# Reading a Minibinder Interface on a PE Domain-Containing Protein

A tyrosine stands out among the leucines and alanines of the site on our target, a PE domain-containing protein from Pseudonocardiaceae.

Target sequence: MAQLRDTGWQLTRLTGELTDLVALLAEHTGHHIQHPQGIICPADGATTEHLARACRELAALRHALDTAHTASRDYYTAISLLSPAGPDSLRPSP

Our 86-residue minibinder meets it with two helices and starts as: SSEEIIKALEKLLKALYEVEEALKRIDEIFEEEYEELVKKKNKASESEKKKIEDVLDELKELIKVFEVVRKKVEKYIRILEEIIKS

Predicted structure:
């Protein structure tokens, strides 16, 4: 139970941190679409299309990470409610 | 209850599979763009080659970042799959 609870906690932390990272990368990618300074030859739209696709998939990834973060918190909560109460099988020695 | 834990775990695993799929699609897009930029560099003037090389360097760093993220997600997927099997 303690190991399962710790896994839930670590996943909650990880998915939250990844969500923040992905949001920053989505902003960076979107910035390159709007301001492709020195990136693109003027006659080629293919790179702009790849960047636009990347922004869409980063948004989907962020949504999936938000879902995973919520699910990991629910898992952590459920397992914390089932933590052993310290059964009455322990007797003082004396 | 134990049923709540299993249900929450399955929901989490499903969400992580969606994260993994999204990461794979992003990697494919960046790899495709990398290959296209290499082709453009081979055809470009010397002034444009320098610009393309800067973009290639930036894209390479993005690919490395997403590799790290993908490996972490895969690790937790495997851990959760083992928990469900037991």
């Amino acid at each position: 139970m303690a190991q399962l609870r710790d896994t839930g906690w670590q996943l909650t932390r990880l998915t939250g941190e990844l969500t923040d990272l992905v949001a920053l990368l989505a902003e960076h990618t979107g910035h390159h679409i709007q301001h492709p300074q020195g990136i693109i030859c003027p006659a080629d739209g293919a790179t702009t299309e790849h960047l636009a696709r990347a922004c869409r998939e980063l948004a989907a990834l962020r949504h999936a990470l938000d879902t995973a973060h919520t699910a990991s918190r629910d898992y952590y909560t459920a397992i914390s409610l089932l933590s052993p109460a310290g059964p009455d099988s322990l007797r003082p020695s004396p | 209850s134990s049923e709540e834990i299993i249900k929450a775990l399955e929901k989490l695993l499903k969400a992580l599979y969606e994260v993994e799929e999204a990461l794979k699609r992003i990697d494919e897009i960046f790899e495709e763009e990398y290959e296209e930029l290499v082709k453009k560099k081979n055809k470009a003037s010397e002034s444009e080659k320098k610009k393309i090389e800067d973009v290639l360097d930036e894209l390479k760093e993005l690919i490395k970042v997403f590799e790290v993220v993908r490996k972490k997600v895969e690790k937790y997927i495997r851990i959760l799959e083992e928990i469900i099997k037991s």

All structures here are modelled, so every effect on binding is a prediction rather than a measurement. Each round mutates the parent, meaning the best design so far, and is judged against it.

## The edges of the site

Problem 1. Binder I52, in helix 2, grazes target C41. Is it true that I52L would impair recognition?

Solution. No, predicted recognition holds steady, and the parent stays. Leucine grazes target I40 instead, trading one marginal contact for another.

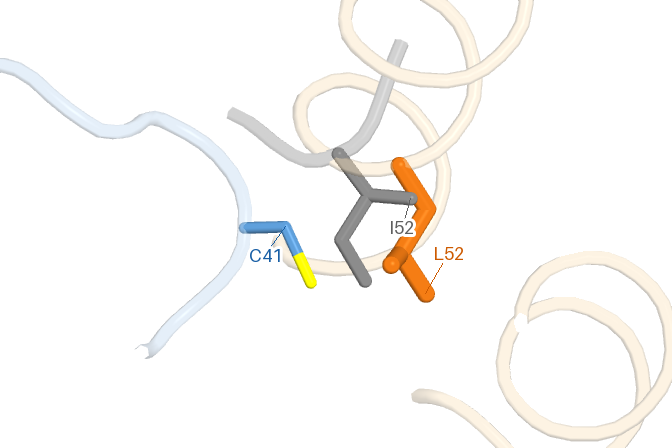
I52L near target C41, with the old side chain gray, the new one orange and the target's residues blue. Each close-up shows one of several predicted models, with close polar atoms joined by dashes; the discussion ignores those that don't recur across predictions.

Problem 2. Binder S1, at the chain's tip, brushes target L82. Does S1V lose affinity?

Solution. No, computed affinity is preserved, and the parent stands. Valine finds no lasting partner, suggesting that this position contributes little.

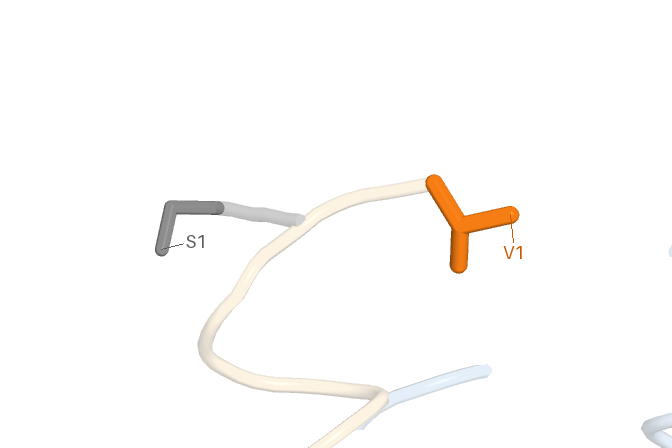
S1V, with the old binder overlaid on the new pose and no target residue near enough to draw.

## The middle of helix 1 and the polar contacts

Problem 3. Binder I26 rests against target E57, L58 and L61. Is binding worse or better with I26A?

Solution. Worse, by prediction, so I26 stays. The variant cannot be placed reliably on the target, which leaves the cause uncertain. In this particular parent, the lost packing may go uncompensated.

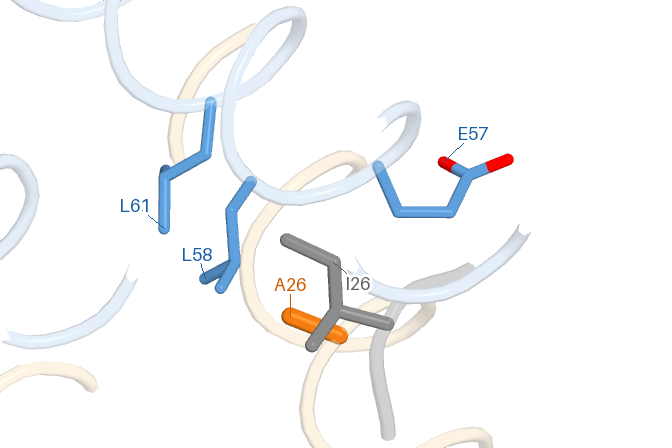
I26A beside target E57, L58 and L61.

Problem 4. In helix 2, binder E58 hydrogen-bonds to target H28 and H32, while binder V73 skims target L18. Do E58N and V73T together bind better or worse than the parent?

Solution. Predicted binding is worse, and both are dropped. With no trustworthy model of the complex and neither mutation tried alone, we cannot assign blame.

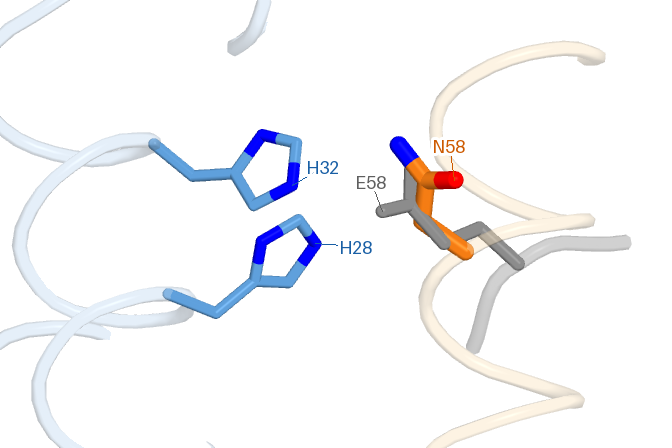
E58N beside target H28 and H32.

Problem 5. Binder L23 lies against target L61, and binder F30 against target A54. L23F with F30H: keep or toss?

Solution. Either, as modelled binding hardly moves; the parent remains. F23 still meets target L61, H30 has no stable contact, and binder I52 now presses on target I40. Position 23 appears to have room for a ring.

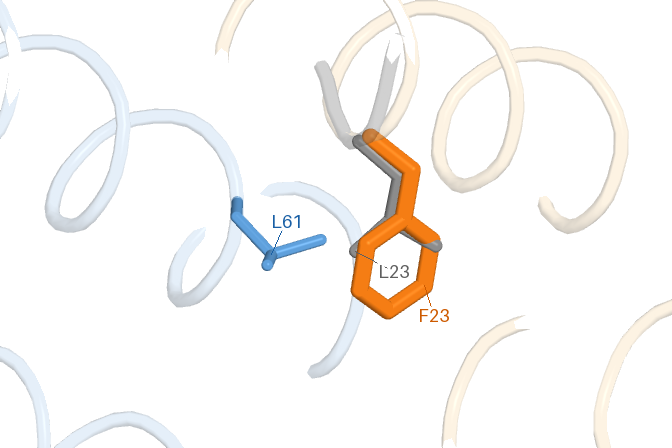
L23F beside target L61.

Problem 6. Binder K40 lies against target D44, forming a salt bridge, and hydrogen-bonds to target T47. Binder K51 has no regular partner. K40L with K51H would impair recognition: true?

Solution. Not true; expected recognition is about the same, and neither is adopted. L40 only brushes target P42, and H51 target I40. The salt bridge seems dispensable, perhaps because water competes for those charges.

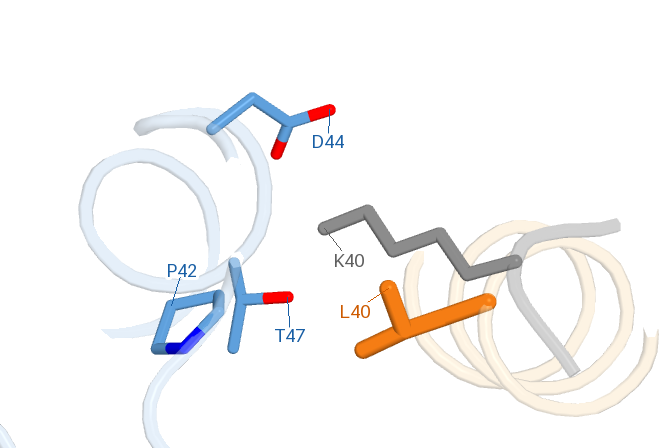
K40L with target P42, D44 and T47.

Problem 7. Binder R25 leans on target E57 and forms a salt bridge with it. Does R25F lose affinity?

Solution. Yes, predicted affinity falls, so R25 stays. No dependable arrangement emerges, but a plausible reason is that phenylalanine cannot answer the glutamate's negative charge.

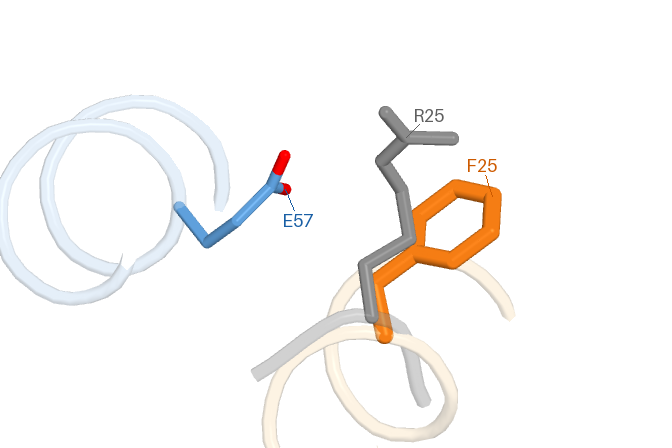
R25F beside target E57.

## The face of helix 2

Problem 8. Binder V69 sits against target L18. Is binding worse or better with V69M?

Solution. Far better in the prediction, and this variant becomes the parent. Methionine keeps target L18 and adds L21 and V22. Its longer, flexible side chain probably covers hydrophobic surface that valine cannot reach.

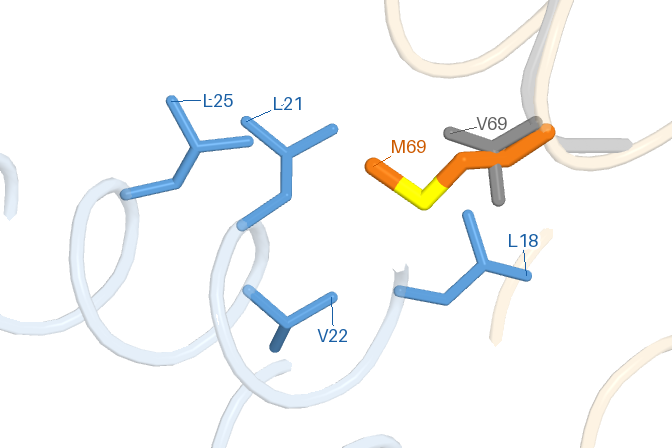
V69M with target L18, L21, V22 and L25.

## Around the target's loop

Problem 9. Binder E36 skims target H50, and binder V55 has no persistent contact. Do E36H and V55A leave binding better or worse than the parent's?

Solution. Better, as computed, and both join the parent. H36 hydrogen-bonds to target D44 and nestles against it and A46. A55 grazes target I40, while binder K40 loses its hydrogen bond to target T47. Replacing an acid near D44 may ease repulsion, though neither mutation is isolated.

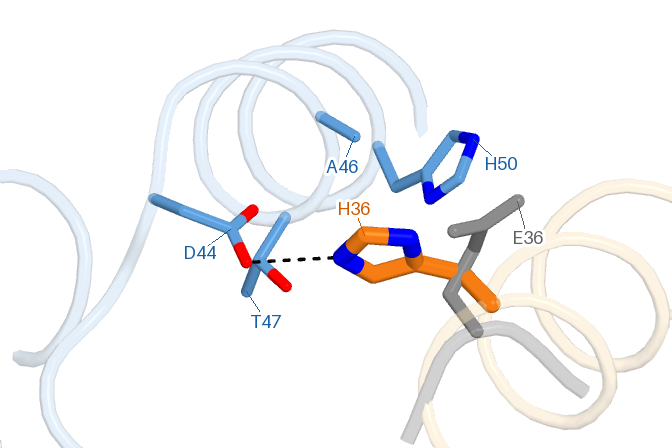
E36H with target D44, A46, T47 and H50.

Problem 10. Binder E33 touches target T47 and H50 and hydrogen-bonds to both. E33H: keep or toss?

Solution. Either; predicted binding is essentially unaffected, so E33 remains. Histidine touches the same pair and hydrogen-bonds to target H50 and the backbone of I40. Contacts elsewhere come and go, possibly cancelling out.

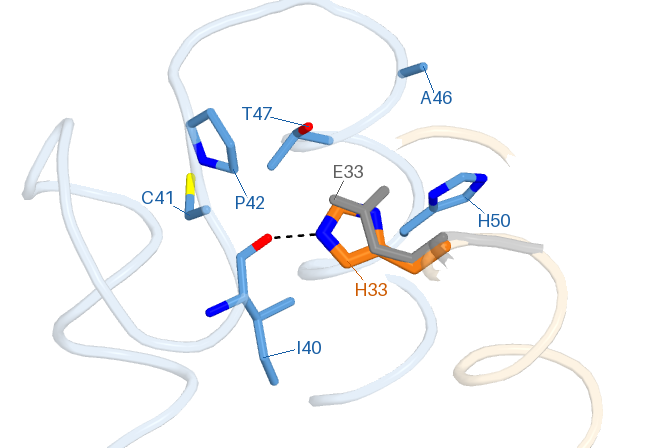
E33H with target I40, C41, P42, A46, T47 and H50.

Problem 11. Binder E33 still bonds to target T47 and H50, while binder E67 lacks a steady partner. Would E33F with E67K impair recognition?

Solution. No, modelled recognition stays level, and the parent stands. F33 lies against target T47, H50 and L51, K67 remains unengaged, and other contacts reshuffle. Packing may substitute for hydrogen bonding here.

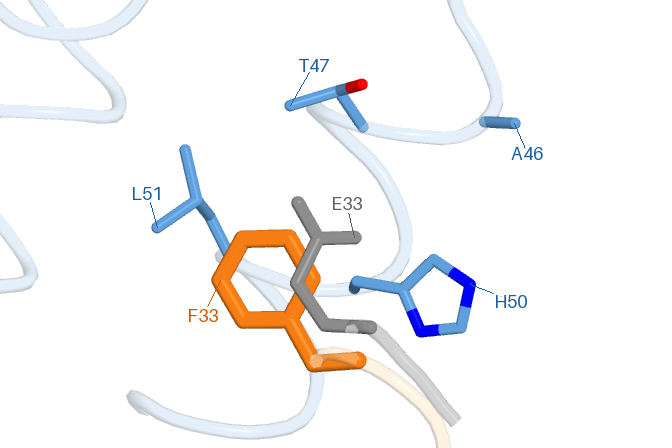
E33F with target A46, T47, H50 and L51.

## Along helix 1 and its flanks

Problem 12. Binder K11 just reaches target A71, and binder F30 now only brushes target A54. Does K11S with F30V lose affinity?

Solution. No, expected affinity is preserved, and neither is carried forward. S11 still grazes target A71, and V30 makes no lasting contact. There is apparently little to lose.

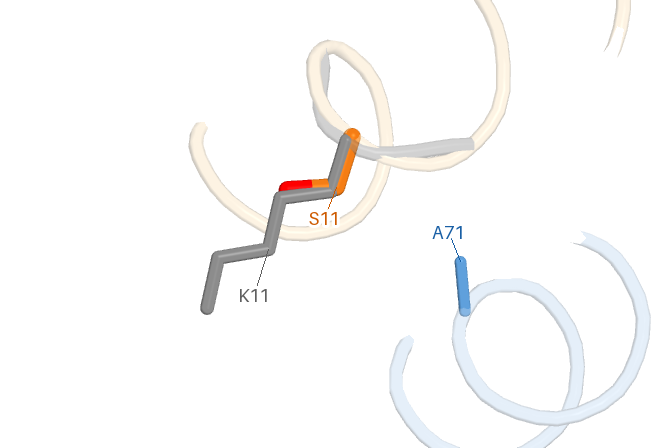
K11S beside target A71.

Problem 13. Binder E18 skims target A64, and binder E58 has no stable contact in this parent. Is binding worse or better with E18M and E58I?

Solution. Neither, by prediction, so the parent stays. M18 skims target A64 and I58 target I40, probably too lightly to bury much hydrophobic surface.

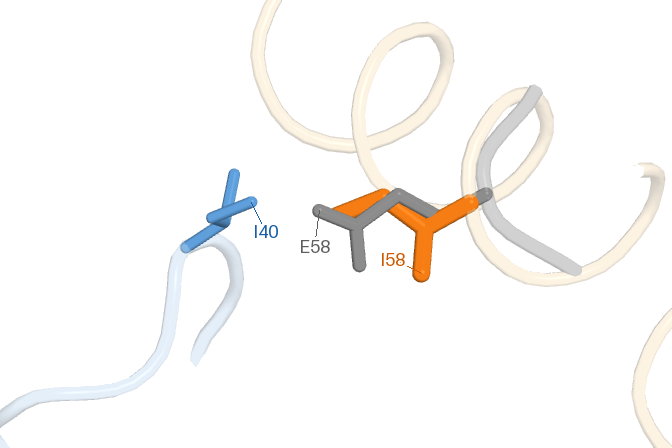
E58I beside target I40.

Problem 14. Binder F30 brushes target A54, while binder E32 rests on target H50 and forms a salt bridge with R53. Do F30Y and E32D bind better or worse than the parent?

Solution. Computed binding looks about equal, and the parent remains. Y30 hydrogen-bonds to target T29 and settles against A54. The shorter D32 keeps target H50 but loses the bridge, so gain and loss may balance.

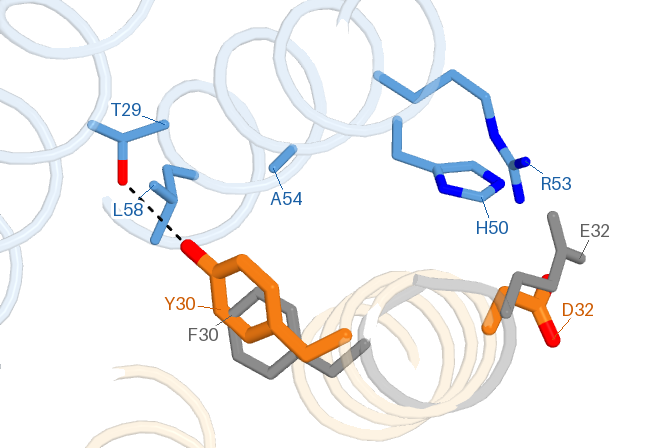
E32D and F30Y with target T29, H50, R53, A54 and L58.

Problem 15. Binder V19 sits among target L61, A64 and L65, and binder I79 grazes target T7. V19I with I79E: keep or toss?

Solution. Toss; predicted binding worsens. Both positions retain their partners, and binder A8 and K11 even gain contacts with target D74 and A71, respectively. The contacts do not explain this loss.

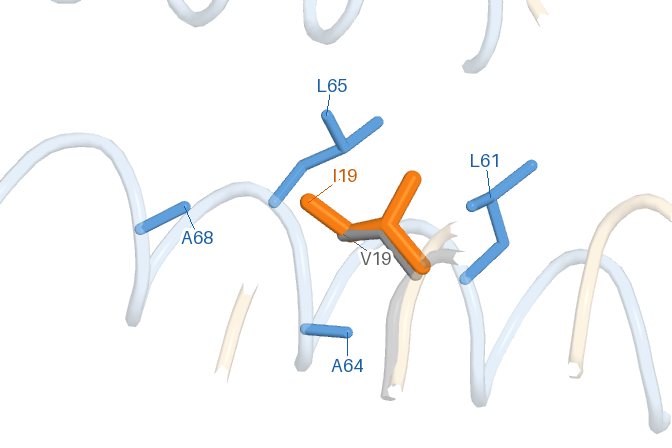
V19I with target L61, A64, L65 and A68.

Problem 16. Binder I26 meets target E57, L58 and L61, and binder I29 meets target H50, R53, A54 and E57. I26A with I29A would impair recognition: true?

Solution. Not true; predicted recognition improves, and both are kept. A26 retains target E57, A29 retains target R53 and A54, and binder F30 reaches target T29. Other contacts shift along helix 1. Two small side chains may let the helix reseat where one cannot. However, the parent has also changed since I26A alone fared worse, so I29A cannot take sole credit.

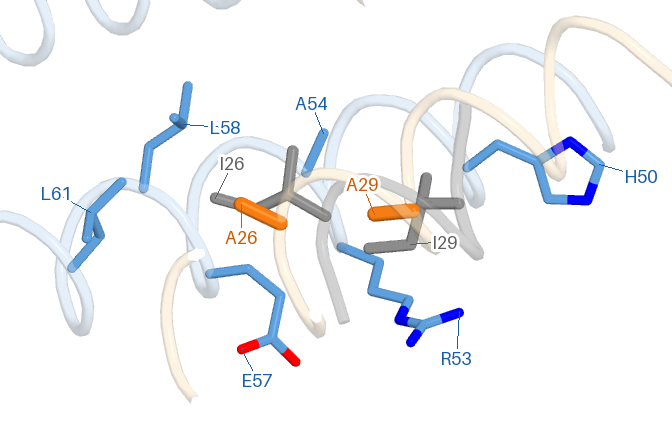
I29A and I26A with target H50, R53, A54, E57, L58 and L61.

## The whole interface

The best design carries I26A, I29A, E36H, V55A and V69M, and is predicted to bind far better than the start.

Final sequence: SSEEIIKALEKLLKALYEVEEALKRADEAFEEEYEHLVKKKNKASESEKKKIEDALDELKELIKVFEVMRKKVEKYIRILEEIIKS

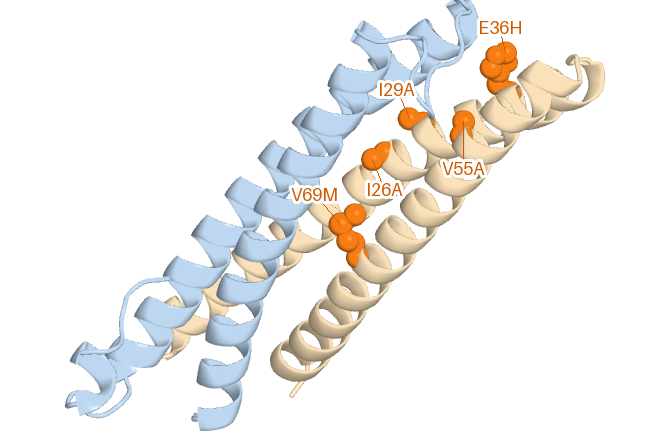
The final complex, with the target pale blue, the binder pale orange and the mutated side chains as orange spheres.

What does this target want? The predictions favor a long hydrophobic face. On helix 1, binder A8, L9 and L12 gather around target Y75, while binder V19, A22 and L23 cover target L61, A64 and L65. On helix 2, binder F66, Y76 and L80 meet further target leucines. The clearest single preference is for a long, flexible, nonpolar side chain at binder position 69, facing target L18 and L21.

They also favor a positive charge at binder position 25, opposite target E57, small residues at 26 and 29 together, and histidine at 36, near target D44, in company with alanine at 55. Binder positions 30 and 33 tolerate varied chemistry.

The predictions argue against replacing binder R25 with an uncharged aromatic ring, shrinking I26 alone in the starting design, and the pairs E58N with V73T and V19I with I79E. Adding hydrophobic side chains where they merely graze the target brings no computed benefit.